A nanobody against a bacterial OB-fold protein

A valine on one strand of the target, an OB-fold domain-containing protein from a Gammaproteobacteria bacterium, lay at the heart of this site, with the nanobody both packing against it and hydrogen bonding to its backbone.

Target sequence: MNLKPSLITFILAACFSGNVLAQYTGPTTGQMHHLKEILEDSKDEQQVRIKGYLIEKTGDETYLFESDNHVISVEIEQEDFPRQEFNETHLIEITGEVDRDKGEQPEIEVDSITIVK

Starting nanobody: QVQLVESGGGLVQAGGSLRLSCAASGFILSDNVVWWYRQAPGKEREWVAAINSGGGYTWYADSVKGRFTISRDNAKNTVYLQMNSLKPEDTAVYYCNVRIYSLDSPIRHYWGQGTQVTVSA

The two are predicted to dock like this:
Amino acid sequence: MNLKPSLITFILAACFSGNVLAQYTGPTTGQMHHLKEILEDSKDEQQVRIKGYLIEKTGDETYLFESDNHVISVEIEQEDFPRQEFNETHLIEITGEVDRDKGEQPEIEVDSITIVK
Amino acid sequence: QVQLVESGGGLVQAGGSLRLSCAASGFILSDNVVWWYRQAPGKEREWVAAINSGGGYTWYADSVKGRFTISRDNAKNTVYLQMNSLKPEDTAVYYCNVRIYSLDSPIRHYWGQGTQVTVSA
Repeated sequence: MNLKPSLITFILAACFSGNVLAQYTGPTTGQMHHLKEILEDSKDEQQVRIKGYLIEKTGDETYLFESDNHVISVEIEQEDFPRQEFNETHLIEITGEVDRDKGEQPEIEVDSITIVK
Repeated sequence: QVQLVESGGGLVQAGGSLRLSCAASGFILSDNVVWWYRQAPGKEREWVAAINSGGGYTWYADSVKGRFTISRDNAKNTVYLQMNSLKPEDTAVYYCNVRIYSLDSPIRHYWGQGTQVTVSA
């Protein structure tokens, strides 16, 4: 069996300078990472962290976010956009909480956006 | 092998209705989000509606809310756009679009050839 060792020894260094912002030092649980599960199984205020694409702006602060063949409406306040410009071709990672109102489709209230590439 | 074909366009008077179809071959449409777009001559393409792959969630541009309905028929591997109360400003070529997301590949966009909708006053 021939494994290519070209893997990635690259990085690691990156790490984590500045990761000490939070006071909690143990594991973080309850965060969902996949949009299919968020749509099917999440409850109101469920924490999320997911990668995907902003595809269309649908209102003043609302957009459609697509991840892994699924879409959800997201609300993003203007101050939460990164200073670096991006568009629908850029992979981003969002964090936020699920908003489930009765009789309405679920949405994500976005807290942060990171451009992944 | 993968193909999308729109149909159902035509000429209709204002206030009339049309139903567009987006039929897929070479893949299972119900596993994908389906997007409808339209483009009038000399204008940028604009988004119209979308339907999620899973539980039937749908979204509409403000200009068509309450008049257009997107739906799917999984047995026919087809998505529909029912257009009611048509206005002259709905005149455009209508396209359906599917994006195929893969972990290690660029996202692939599949578009149909489009179907012309013309709404006369």

Residues are numbered sequentially along each chain, not by an antibody scheme. That valine, target Val71, was met by binder Val33, Trp35, Asn52 and Trp59, while CDR3 lay over target Tyr53, Ile55 and Glu66. All structures and outcomes here were computed, and none was confirmed by experiment. Each variant was made from the working design, the best so far, and compared with it.

1. According to the structural model, V33L greatly decreased binding. In CDR1, binder Val33 had rested against target Asn69, His70 and Val71; with leucine, the nanobody could not be placed reliably. The space was probably too tight for a longer side chain.

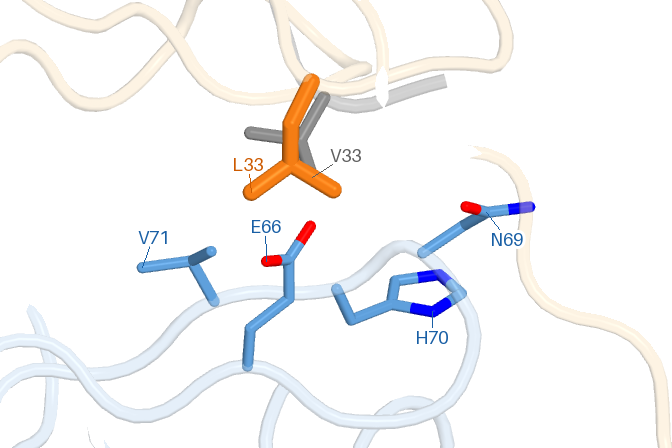
V33L is shown near target Glu66, Asn69, His70 and Val71, with the old side chain gray, the new one orange and target residues blue. In every panel, a dashed line is a polar contact in that particular model; the text follows the consensus of the predictions, so the two can differ.

2. Taken on its own, V33R appeared to strongly disfavor predicted binding. Again no dependable complex emerged. Arginine might have paired with nearby target Glu66, but it presumably could not fit where the compact valine had sat.

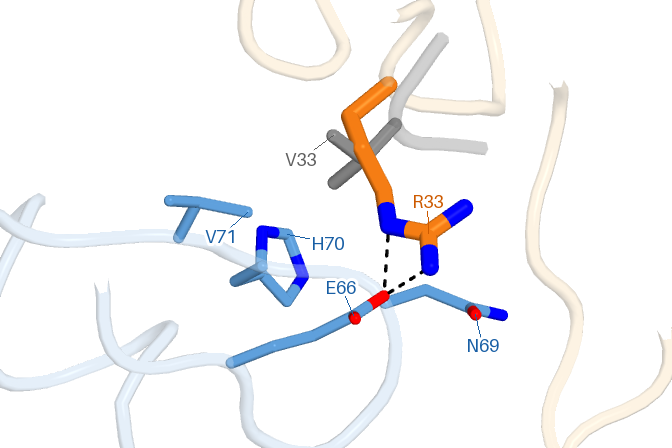
V33R is shown with target Glu66, Asn69, His70 and Val71.

3. The model estimated that N52G did not appreciably change binding. Binder Asn52, in CDR2, had hydrogen bonded to the backbone of target Val71, whereas glycine made no lasting contact. That bond apparently brought little net benefit, though the working design kept asparagine.

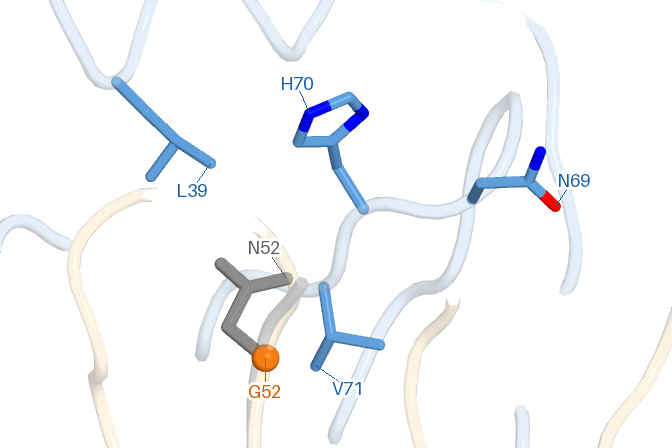
N52G is shown with target Leu39, Asn69, His70 and Val71.

4. For Y101H, the prediction was essentially no effect. Histidine preserved this CDR3 position's packing against target Tyr53 and also reached Glu66. One ring seemed able to replace another, and the mutation was not kept.

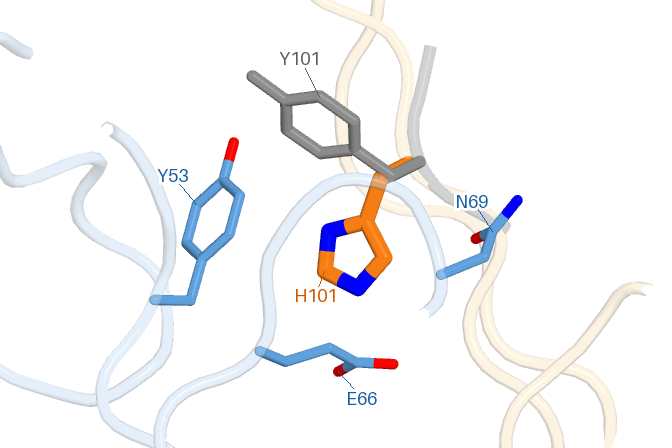
Y101H is shown with target Tyr53, Glu66 and Asn69, the old binder superimposed on the new pose.

5. In the model, V33I decreased binding. Isoleucine retained valine's contacts and added target Glu66, so the loss was not one of missing partners. Even one extra methylene group may have crowded this spot.

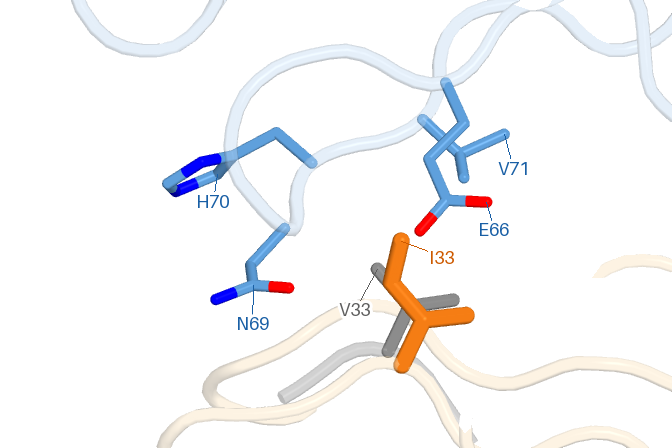
V33I is shown with target Glu66, Asn69, His70 and Val71.

6. By itself, Y57E appeared to disfavor modelled binding. Binder Tyr57, in CDR2, had lain against target Leu39, Gln105 and Pro106. Glutamate touched only Gln105, and the backbone of binder Thr58 lost its hydrogen bond to that residue. A carboxylate was probably a poor substitute for a ring against leucine and proline.

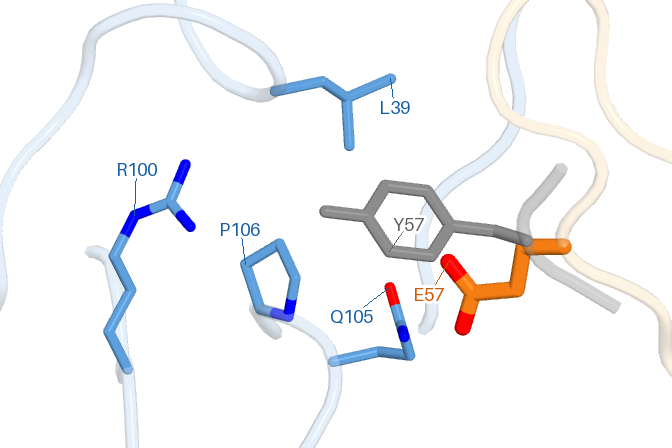
Y57E is shown with target Leu39, Arg100, Gln105 and Pro106.

7. The model estimated that N52L with I107W sharply diminished binding. The pair removed the CDR2 amide that bonded to target Val71 and enlarged the CDR3 residue resting on target Tyr53. No trustworthy pose remained, and the damage could not be assigned to either mutation.

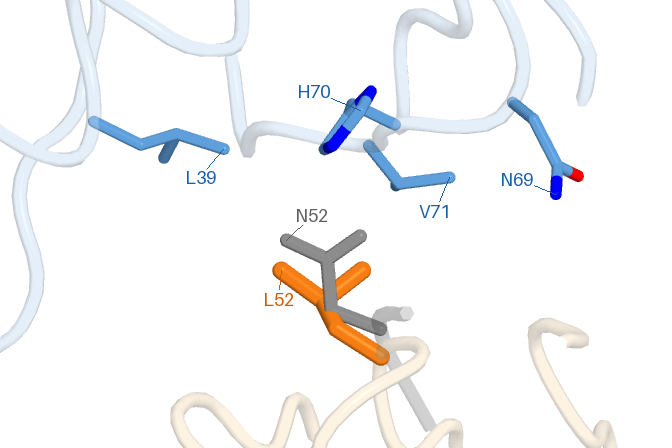
N52L is shown with target Leu39, Asn69, His70 and Val71.

8. For R99L, the prediction was unfavorable. Binder Arg99, in CDR3, had packed against target Ile55 and Glu66 and formed a salt bridge with the latter. Leucine kept the packing but offered the carboxylate no polar partner, a plausible reason for the decline.

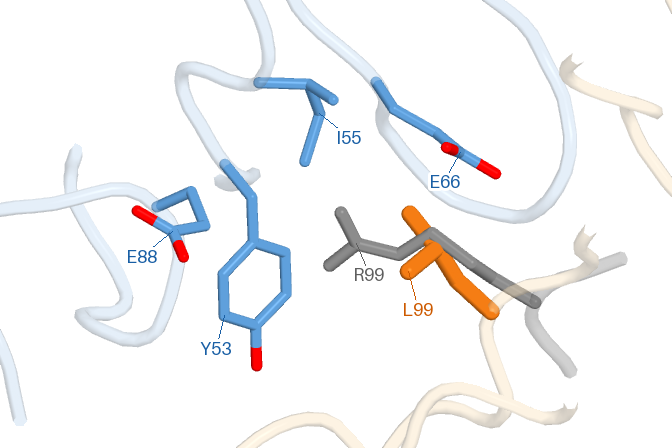
R99L is shown with target Tyr53, Ile55, Glu66 and Glu88.

9. According to the structural model, Y101W left binding about the same. The larger ring stayed on target Tyr53 and extended to Ser67 and Asp68, without evident benefit. The starting sequence remained the working design.

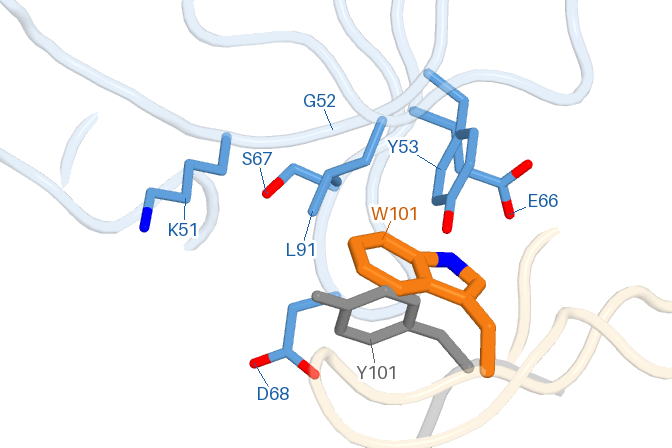
Y101W is shown with target residues including Tyr53, Ser67 and Asp68.

10. Taken together, N52D and Y101W appeared to favor predicted binding, and both entered the working design. Binder Asp52 kept the bond to the target Val71 backbone and added packing and a hydrogen bond with His70. Binder Trp101 spread over target Gly52, Tyr53, Ser67 and Leu91. Elsewhere, the backbone of binder Asp31 bonded to target Asn69, while binder Tyr37 lost its bond to target Glu56. Since Y101W alone had been neutral, the gain probably came from aspartate engaging His70, or from the combination.

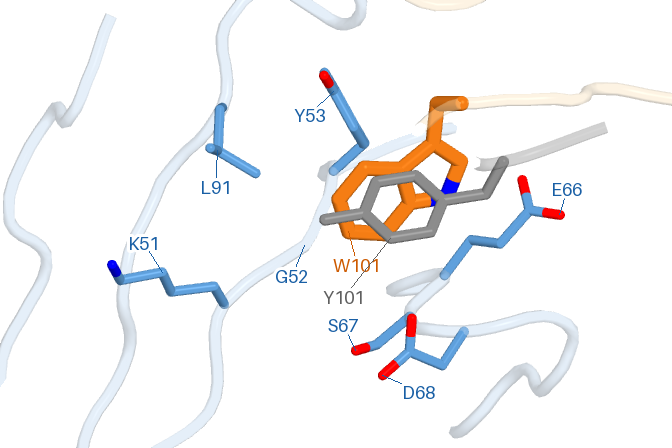
Y101W is shown with target residues including Gly52, Tyr53, Ser67 and Leu91.

11. The model estimated that I100V made little difference to binding, and it was not kept. Neither side chain at this CDR3 position touched the target consistently, although neighboring Trp101 picked up target Asp68.

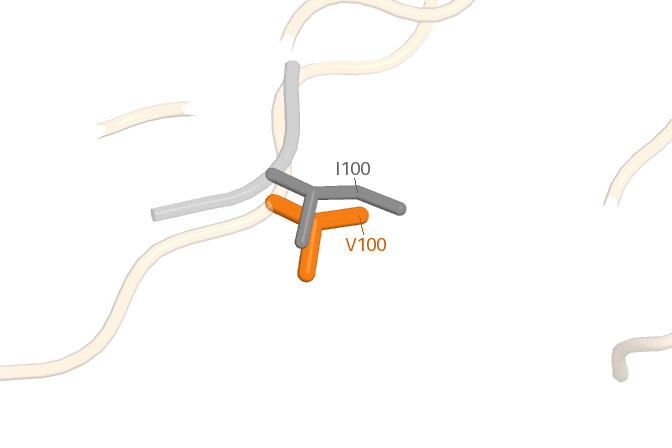
I100V is shown with no target residue near enough to draw.

12. W59L was predicted to have essentially no effect. Leucine covered target Leu64 and Val71 as the CDR2 tryptophan had, suggesting that a smaller hydrophobic group sufficed. Binder Tyr37 and Tyr57 gained hydrogen bonds to target Glu56 and the Ser73 backbone, respectively, while binder Arg99 lost its salt bridge. Tryptophan stayed.

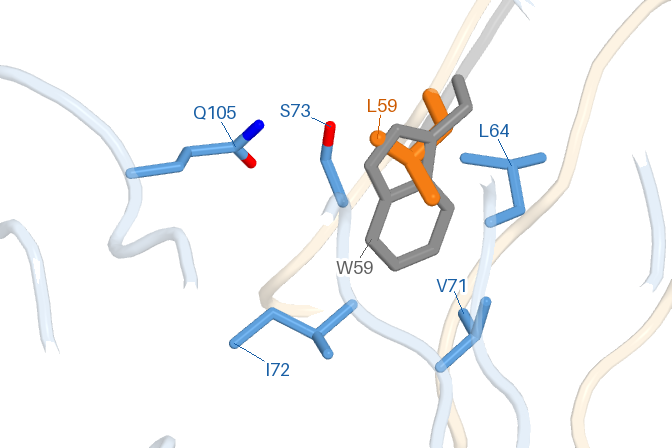
W59L is shown with target Leu64, Val71, Ile72, Ser73 and Gln105.

13. In the model, R99Y left binding largely unaffected. Tyrosine packed against target Ile55 and Glu66 without a salt bridge, and binder Tyr37 regained its bond to target Glu56. The charge therefore seemed dispensable; a large side chain with a polar tip may have supplied what leucine lacked in the earlier background. Arginine was retained.

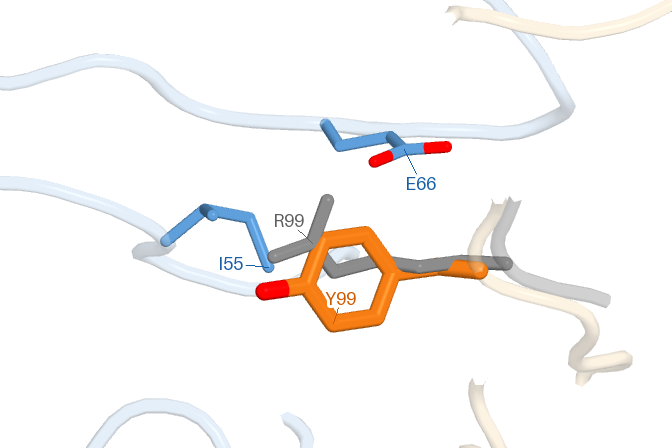
R99Y is shown with target Ile55 and Glu66.

14. Taken on its own, D52Q appeared to favor predicted binding, and it joined the working design. Glutamine still packed against target His70 and bonded to the Val71 backbone, but gave up the hydrogen bond to His70. Binder Trp59 reached target Gln105 and binder Trp101 reached target Asp68, while some contacts with target Asn69 and Leu39 disappeared. The longer, neutral side chain may have let the interface settle differently, but the contacts did not clearly explain the gain.

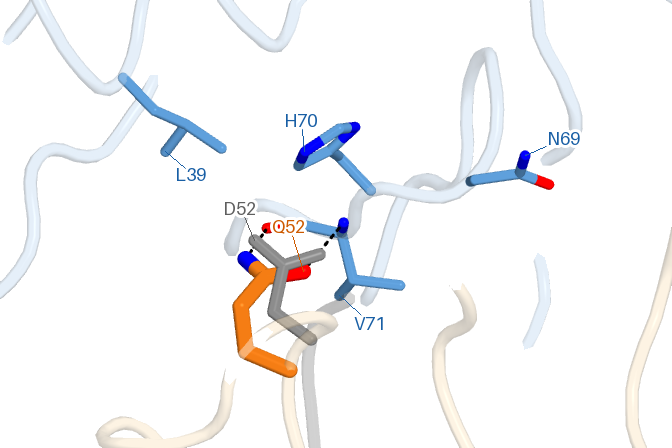
D52Q is shown with target Leu39, Asn69, His70 and Val71.

15. The model estimated that V33A scarcely changed binding. Alanine gave up packing against target His70 and Val71 but made a main-chain hydrogen bond with Asn69, whose backbone lost its bond from binder Ser53. Binder Trp35 also gained a bond to target Glu66. Shrinking this residue seemed easier to accommodate than enlarging it, though valine stayed.

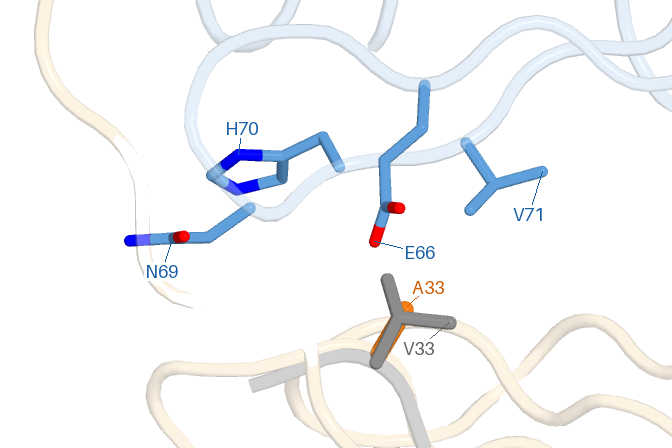
V33A is shown with target Glu66, Asn69, His70 and Val71.

16. For V33H with W59M, the prediction was strongly unfavorable. Both original binder residues had touched target Val71, and the variant gave no credible complex. Given the earlier results at these positions, histidine's bulk was the likelier cause, but neither mutation was tested alone.

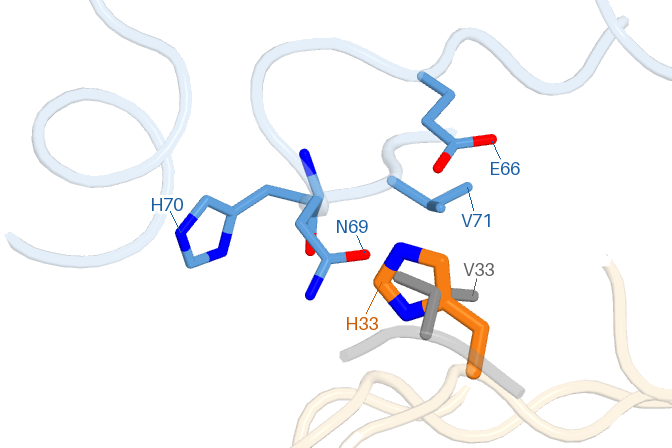
V33H is shown with target Glu66, Asn69, His70 and Val71.

17. According to the structural model, G54V decreased binding. Binder Gly54 had made no persistent contact, and valine only grazed target Glu40 and His70, while binder Gln52 lost its packing against His70. A branched residue may have distorted a CDR2 turn that suited glycine.

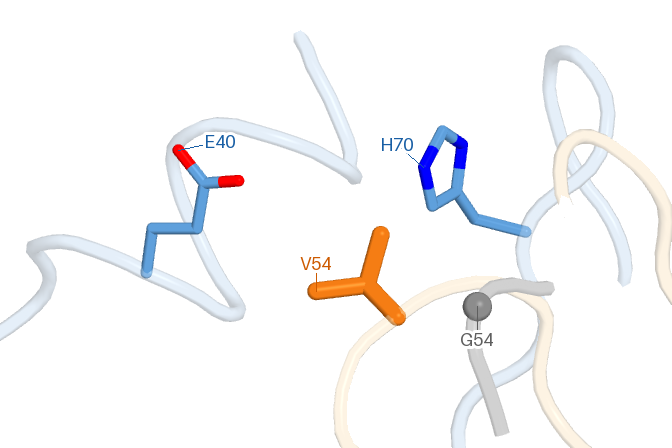
G54V is shown with target Glu40 and His70.

The best design overall was variant 14, which differed from the start by N52Q and Y101W. It was predicted to bind better than the starting nanobody, with a confidently modelled interface.

Final nanobody: QVQLVESGGGLVQAGGSLRLSCAASGFILSDNVVWWYRQAPGKEREWVAAIQSGGGYTWYADSVKGRFTISRDNAKNTVYLQMNSLKPEDTAVYYCNVRIWSLDSPIRHYWGQGTQVTVSA

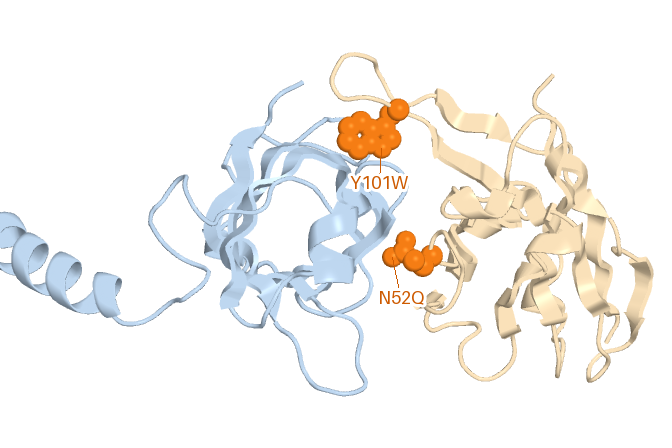
The final complex is shown with the target pale blue, the binder pale orange and side chains that differ from the start as orange spheres.

The predictions favored a binder that covered target Ile55, Leu64 and Val71 with hydrophobic side chains and met the Asn69 to Val71 stretch with polar ones. Binder Trp35, Trp47 and Ser53 contributed such contacts but were never varied. At binder position 52, glutamine did best, touching target His70 while bonding to the Val71 backbone. Position 33 called for something small, valine or alanine, whereas position 59 accepted tryptophan or leucine. In CDR3, arginine or tyrosine suited position 99 beside target Glu66. Each ring tried at 101 served against target Tyr53, with tryptophan present in the best design.

The predictions argued against anything larger than valine at binder position 33, and against replacing Tyr57 with glutamate, Arg99 with leucine or Gly54 with valine. They also disfavored combining N52L with I107W.